Mutations in a minibinder against a Pseudomonas acyl carrier protein

The target is an acyl carrier protein from an unclassified Pseudomonas.

Target sequence: MNATPLAVIADYFLREPNELLPHLHLIDDLGADSLEILEITEALNERLGIDIPERQLAHIRTVGELCALAHSQIR

Starting minibinder sequence: SEESTMAEIDLQLAKLFRALAQRSGVPSRETRELYKEVNREFNRTDFDQALAFLDWAQDLVEEKFAGEPGGIAELIRDVFDALRDMVRAN

Co-folded model of the target and the binder:
Amino acid sequence: MNATPLAVIADYFLREPNELLPHLHLIDDLGADSLEILEITEALNERLGIDIPERQLAHIRTVGELCALAHSQIR
Amino acid sequence: SEESTMAEIDLQLAKLFRALAQRSGVPSRETRELYKEVNREFNRTDFDQALAFLDWAQDLVEEKFAGEPGGIAELIRDVFDALRDMVRAN
């Protein structure tokens, strides 16, 4: 359990964590669609042992926002 | 609100395609390519066009998964019915 939310997201996009700046938009800047965002969320849940509420994803636009949501679920 | 409804449709379509990729015998790559086509059209759809879009999308998905066993047809129908209910309630 050494992964951070940022590291999981970066791995999905095949990038280094320092390339994924928190203001980057998941859709507009990184080219994700909503299905890919669900997949990233599933990877976050699995790798971090958390349970991100999927209804909150409709409000998430940026890397930083997804990281913050994931962090809120970590004990 | 109309914006909130469209955002919820977006999420539910993504969830439907996730379920189709997990439960059907259609190759996952083909399911994802269909999703991309549906999603591209969704992104061009405003609220006034939502019901027409849902009818079109349902026909496309039902045609792709027509040969699948089990409850795939029921899943598709139930999701699209719920989405239309959401639009009509707004």

Every structure and effect on binding described here is computed, the outcomes coming from a model's scoring of the interface rather than from measurement.

The first candidate carries Asn43Arg in helix 2 of the binder, and the modelled interface improves greatly. Asn43 has no consistent contact with the target, whereas the longer arginine just reaches target Ile27 and Ser34. A positive charge may suit this acidic protein, but such slight contacts do not account for the size of the gain. This candidate becomes the parent, the best design so far and the one to which further mutations are added.

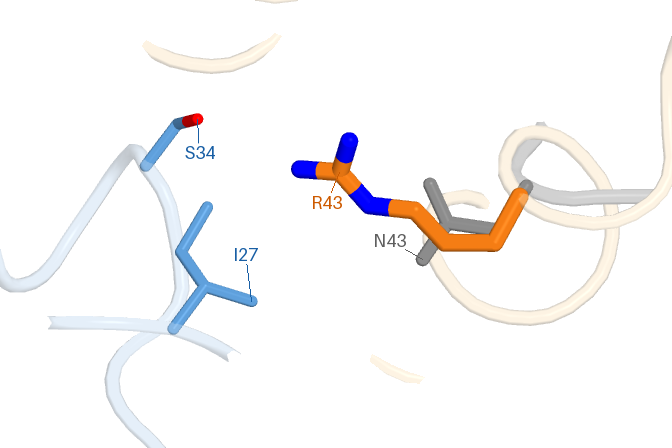
Asn43Arg is shown with the old side chain in gray, the new one in orange, and target Ile27 and Ser34 in blue. These views use one predicted model apiece and draw its polar contacts as dashes; the text follows the consensus of the predictions, so the two can differ.

Tyr35His, also in binder helix 2, gives a far poorer predicted binder. The tyrosine lies against target Asp33 and Leu35 and hydrogen-bonds to the backbone of that leucine. Histidine keeps the packing but bonds to target Ser34 instead. Binder Leu11 and Ala14 also gain packing against target Leu38, and binder Lys36 pairs with target Glu36. These additions do not compensate, which suggests that the tyrosine's reach to the backbone matters more.

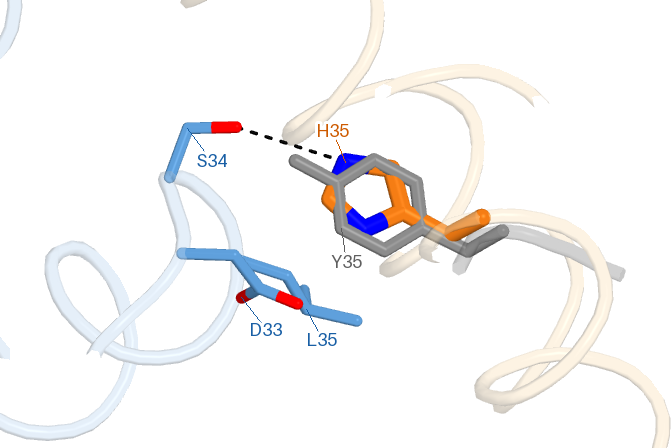
Binder Tyr35His is shown beside target Asp33, Ser34 and Leu35.

With Tyr35Leu, the modelled interface deteriorates sharply. The model cannot place this candidate on the target with confidence, so its contacts are unknown. Leucine offers a hydrophobic surface but has neither the flat ring nor the hydroxyl of tyrosine, and hydrophobicity alone seems insufficient here. The parent keeps Tyr35.

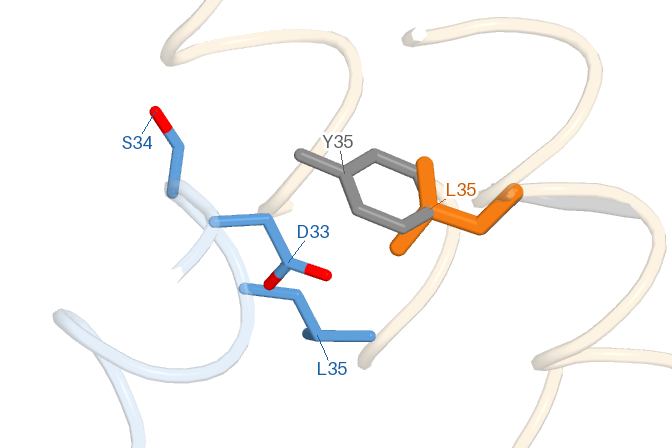
Binder Tyr35Leu is laid onto the parent's pose near target Asp33, Ser34 and Leu35.

Phe80Leu, in binder helix 4, is about equal to the parent by the score. Neither side chain makes lasting contact with the target, consistent with a position that has little part in recognition. The mutation is not carried forward.

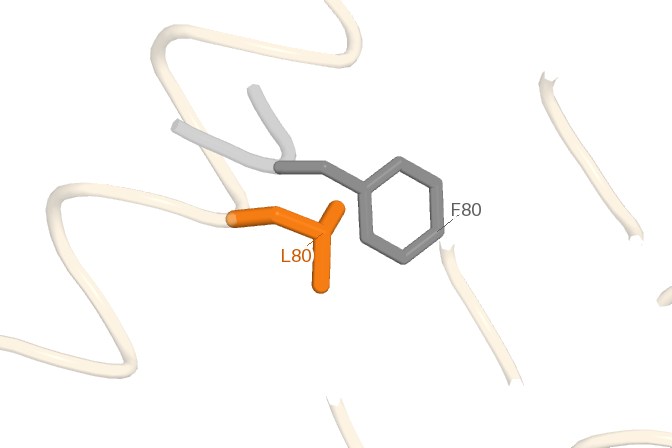
Binder Phe80Leu is shown, with no target residue near enough to draw.

The Asp10Asn candidate, mutated in binder helix 1, is inferior by the score. Both residues hydrogen-bond to target Ser34, and they are almost the same size, so the main difference is the loss of negative charge. A carboxylate is generally a stronger acceptor for a serine hydroxyl than an amide is, which may explain why Asp10 is preferred.

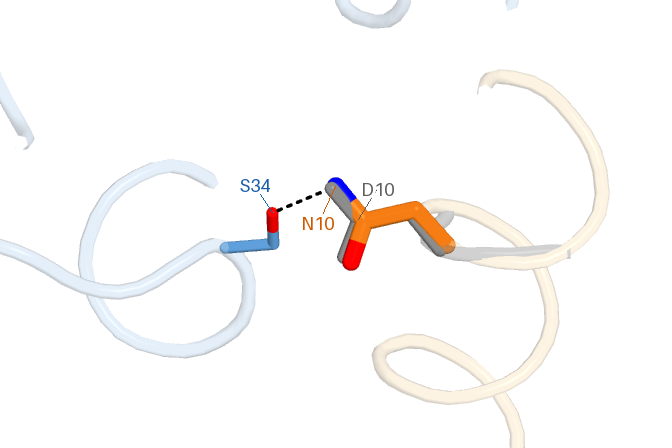
Binder Asp10Asn is shown with target Ser34.

Leu11Ile, one position along, makes the modelled interface deteriorate greatly. The parent's leucine only grazes target Leu38, Glu54 and Arg55, while isoleucine settles against Leu38. Further contacts appear between binder Ala14 and target Leu38, binder Arg18 and target Glu42, and binder Arg43 and target Ser34, so the contacts do not explain the loss. Isoleucine branches closer to the backbone and is less favorable in a helix, and the position may be sensitive to that difference in shape.

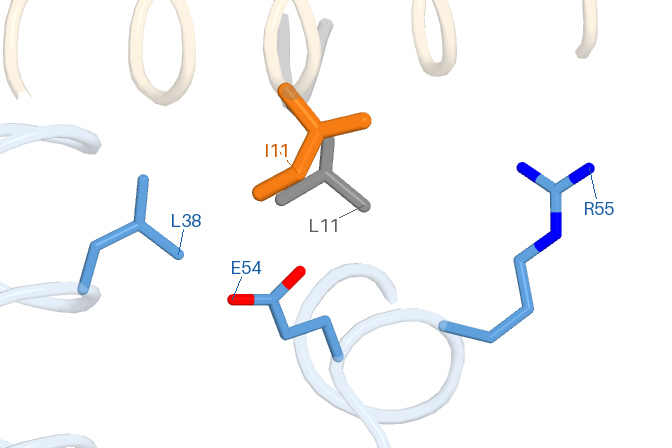
Binder Leu11Ile is shown among target Leu38, Glu54 and Arg55.

Leu11Lys is likewise far inferior by the score, and it yields no reliable arrangement of the complex. Lysine could in principle pair with target Glu54, but it would also bring a positive charge near target Arg55 and the nonpolar Leu38. A compact hydrocarbon side chain probably suits these mixed surroundings better, and Leu11 stays.

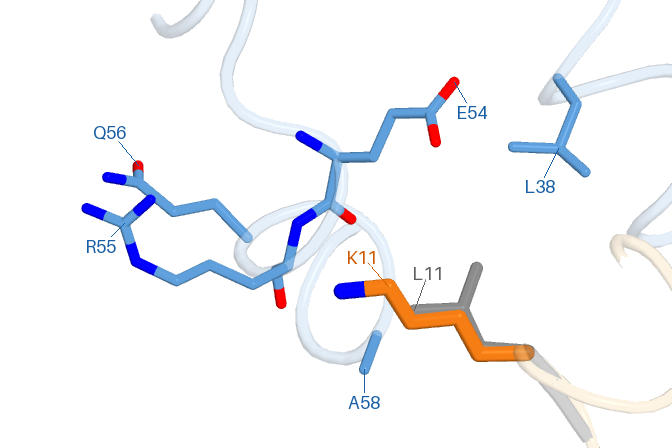
Binder Leu11Lys is laid onto the parent's pose near target Leu38, Glu54, Arg55, Gln56 and Ala58.

Ala14Phe produces a much poorer predicted binder. In the parent, this helix 1 alanine fits directly against target Ser34 and Leu35, whereas the phenylalanine candidate has no trustworthy docked position. The likely cause is crowding: where a methyl group already meets the target, an aromatic ring would tend to hold the helix away from it.

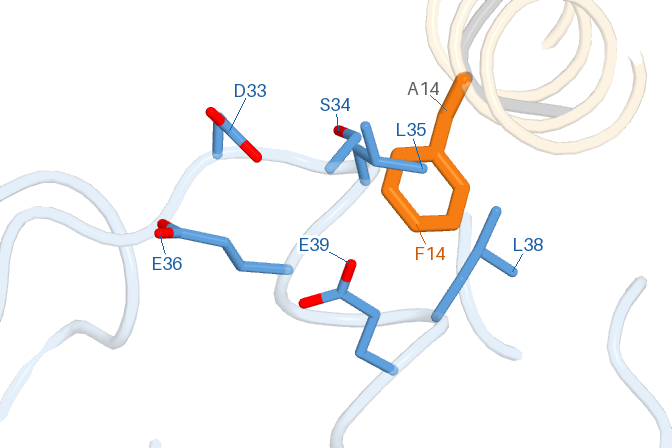
Binder Ala14Phe is laid onto the parent's pose beside target Asp33, Ser34, Leu35, Glu36, Leu38 and Glu39.

The modelled interface also deteriorates severely with Asp10Gln. The aspartate's hydrogen bond to target Ser34 has no dependable counterpart, because the placement of the whole binder becomes uncertain. Glutamine removes the charge, as asparagine does, and adds a methylene group. Its larger penalty suggests that both charge and short reach matter at this position.

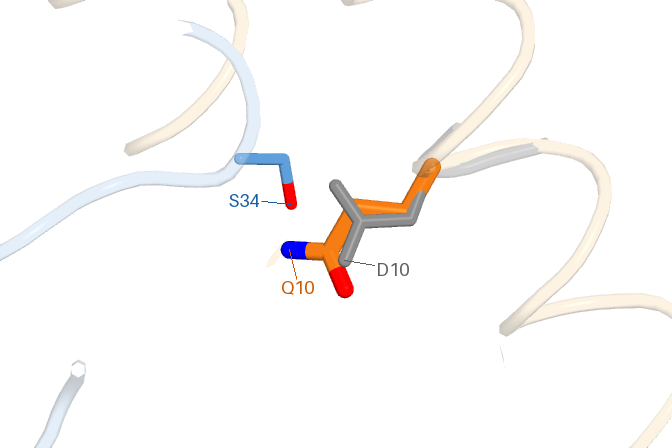
Binder Asp10Gln is shown near target Ser34.

Arg18Val, further along binder helix 1, is far inferior to the parent by the score. The arginine forms salt bridges with target Glu42 and Glu54, and with valine the model no longer settles on a credible complex. A short, uncharged side chain can neither span these carboxylates nor balance their charge, so Arg18 appears to be an anchor of the interface.

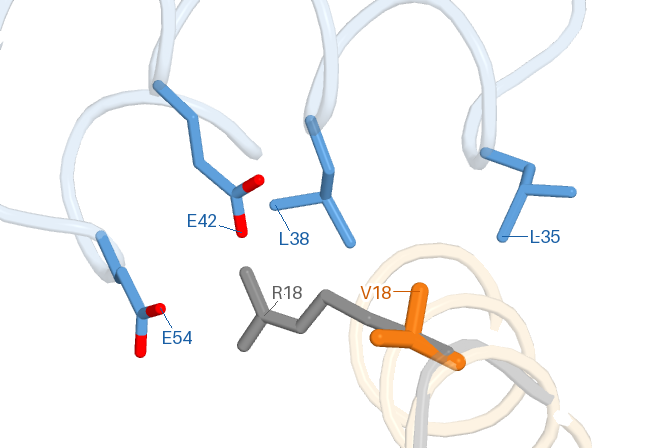
Binder Arg18Val is shown with target Leu35, Leu38, Glu42 and Glu54.

Lys36Arg, in binder helix 2, leaves the modelled interface rated much as before. Lysine forms a salt bridge with target Asp33, while arginine only brushes that residue. Either this particular pairing contributes little or a nearby positive charge is enough. The parent retains its lysine.

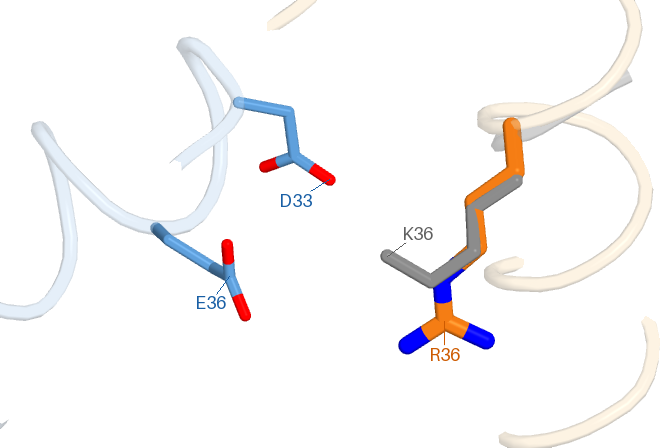
Binder Lys36Arg is shown near target Asp33 and Glu36.

The Glu2Arg candidate is neither a better nor a poorer predicted binder to any clear degree. The position lies at the start of binder helix 1, and neither residue engages the target consistently. Adding positive charge at this distance brings no evident benefit, even against an acidic partner, and the mutation is left behind.

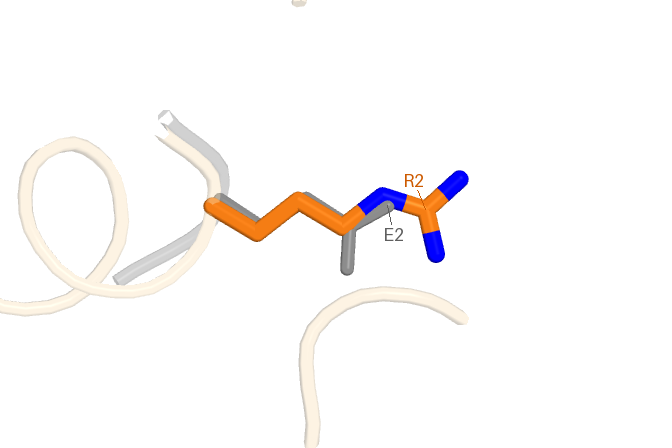
Binder Glu2Arg is shown, with the target too distant to appear.

With Leu11Asn, the candidate is greatly inferior by the score. The leucine's light contacts with target Leu38, Glu54 and Arg55 give way to a complex too uncertain to interpret. Asparagine branches at the same point as leucine but is smaller, polar and less suited to a helix. Together with the isoleucine and lysine results, this suggests that the position needs both leucine's shape and its nonpolar character.

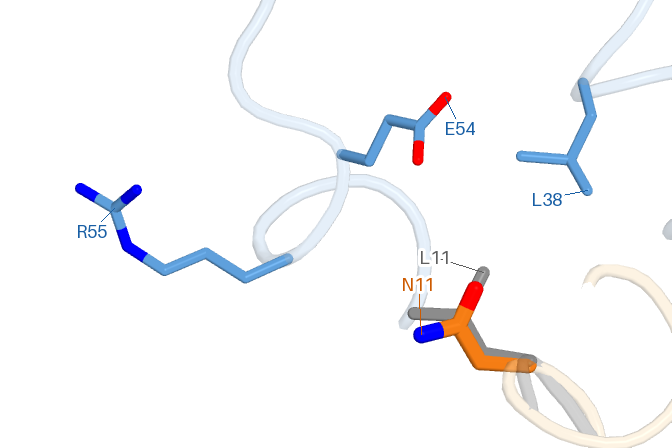
Binder Leu11Asn is laid onto the parent's pose near target Leu38, Glu54 and Arg55.

Tyr35Asn gives a far poorer predicted binder, again without a dependable binding orientation. Asparagine can form hydrogen bonds, but it is probably too short to reproduce the tyrosine's bond to the backbone of target Leu35, and it offers little surface to that residue or to target Asp33. Histidine, leucine and asparagine each preserve only part of tyrosine's chemistry, which points to a need for the ring and hydroxyl together.

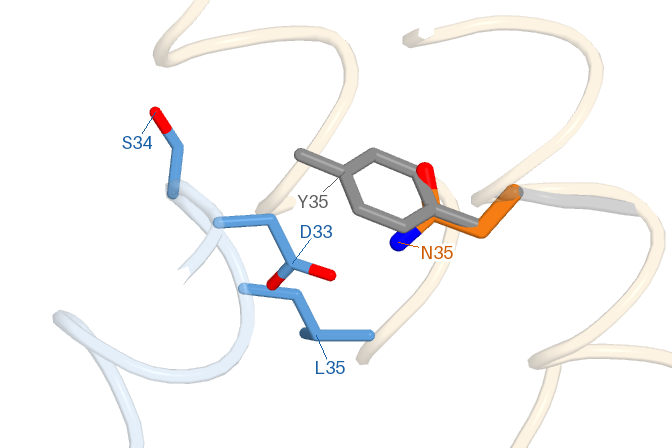
Binder Tyr35Asn is laid onto the parent's pose beside target Asp33, Ser34 and Leu35.

Gln12Asp, in binder helix 1, improves the modelled interface greatly. Neither glutamine nor aspartate holds a steady contact with the target here. The visible change is next door, where binder Leu11 now packs against target Leu38 and Arg55. The added negative charge may help draw the helix toward Arg55, although the contacts give only indirect support for this. The candidate, Asn43Arg/Gln12Asp, becomes the parent.

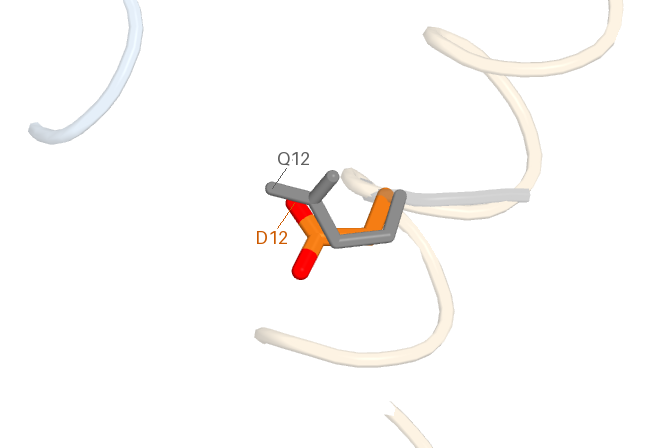
Binder Gln12Asp is shown, with no target residue within drawing range.

On this parent, Leu11Arg is far inferior by the score. The leucine rests against target Leu38, Arg55 and Ala58, whereas arginine turns to target Glu54, packing against it and forming a salt bridge. At the same time, binder Lys15 loses its packing on Glu54 and binder Arg18 loses its salt bridge to it. The new arginine thus appears to compete for an acid that already has partners, while giving up leucine's nonpolar fit.

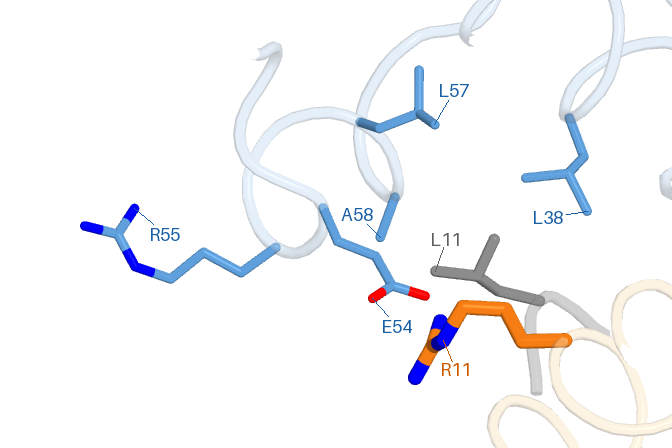
Binder Leu11Arg is shown among target Leu38, Glu54, Arg55, Leu57 and Ala58.

Ala7Leu, a turn earlier in binder helix 1, gives a poorer predicted binder. Alanine lightly touches target Ala58, and leucine extends that marginal contact to target His59 without packing firmly on either. The extra bulk apparently finds no useful place to sit, though the contacts do not show a clear cause. Ala7 is retained.

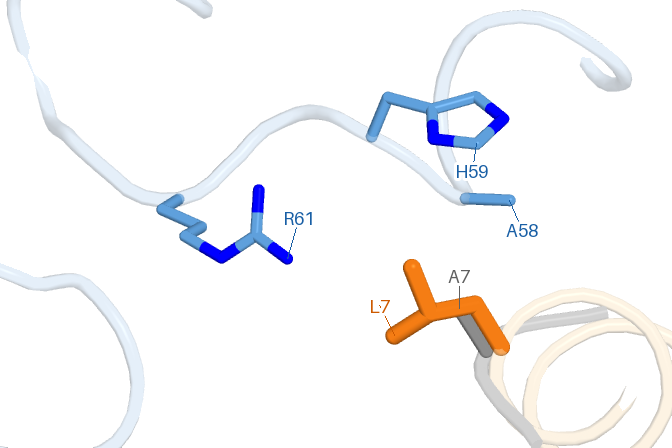
Binder Ala7Leu is shown near target Ala58, His59 and Arg61.

The Lys15Leu candidate is superior to the parent by the score. This helix 1 lysine lies against target Glu54 and forms a salt bridge with it. Leucine instead packs on target Leu38, a contact that binder Leu11 now gives up, and binder Glu8 and Asp12 both gain salt bridges with target Arg55. The exchange plausibly works because binder Arg18 still pairs with Glu54, while Leu38 receives a close hydrophobic partner. Removing a positive charge may also make it easier for Arg55 to approach the binder's acids. The mutation is kept.

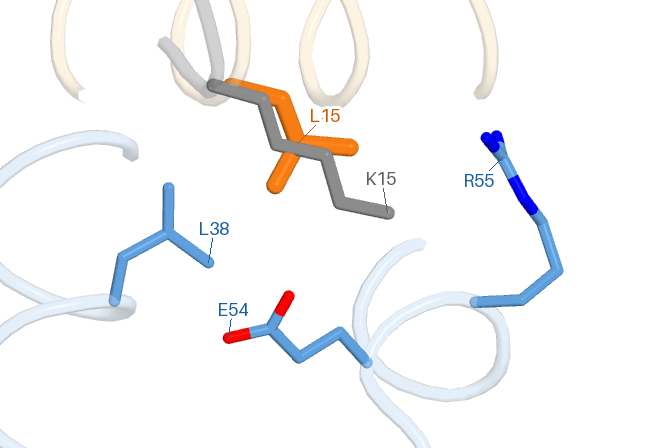
Binder Lys15Leu is shown with target Leu38, Glu54 and Arg55.

The best design overall is Asn43Arg/Gln12Asp/Lys15Leu. It is a far better predicted binder than the starting design, and its interface is modelled with confidence.

Final minibinder sequence: SEESTMAEIDLDLALLFRALAQRSGVPSRETRELYKEVNREFRRTDFDQALAFLDWAQDLVEEKFAGEPGGIAELIRDVFDALRDMVRAN

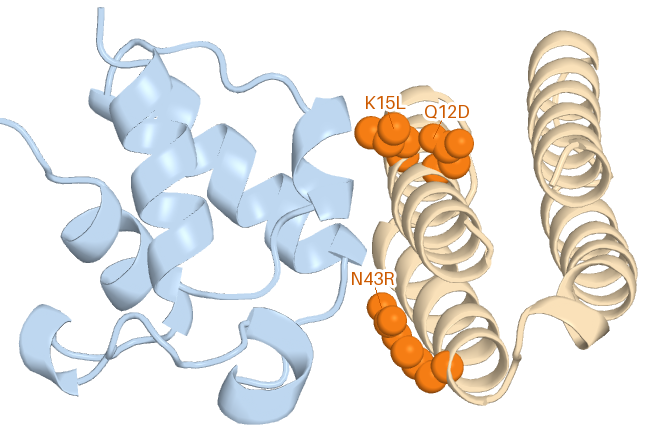
The final complex is shown with the target in pale blue, the binder in pale orange, and the side chains that differ from the start as orange spheres.

For this target, the predictions favor a binder that fits closely around Ser34 and Leu35 of the target and matches the charges nearby. On the binder, position 10 calls for a short, negatively charged acceptor for the serine, position 14 for a small residue such as alanine, and position 35 for a tyrosine that both packs and hydrogen-bonds to the target backbone. Leucine is favored at binder position 11, against target Arg55 and Ala58, and at position 15, against target Leu38. Alanine is preferred to leucine at binder position 7, facing target Ala58.

The favored charge pattern is local. Binder Arg18 spans target Glu42 and Glu54, while binder Glu8 and Asp12 meet target Arg55. Binder Arg32 pairs with target Glu39, although its contribution is untested. Arginine is strongly favored over asparagine at binder position 43, even though it is not among the final design's main contacts. The substitutions tried at binder positions 2, 36 and 80 make little difference.

The predictions argue against bulk at binder positions 7 and 14, neutral amides at 10, a short nonpolar residue at 18, and partial mimics of tyrosine at 35. At position 11 they disfavor polar or positively charged side chains, and even isoleucine. They also caution against pursuing an added contact for its own sake, especially a salt bridge that takes a target residue away from an established partner.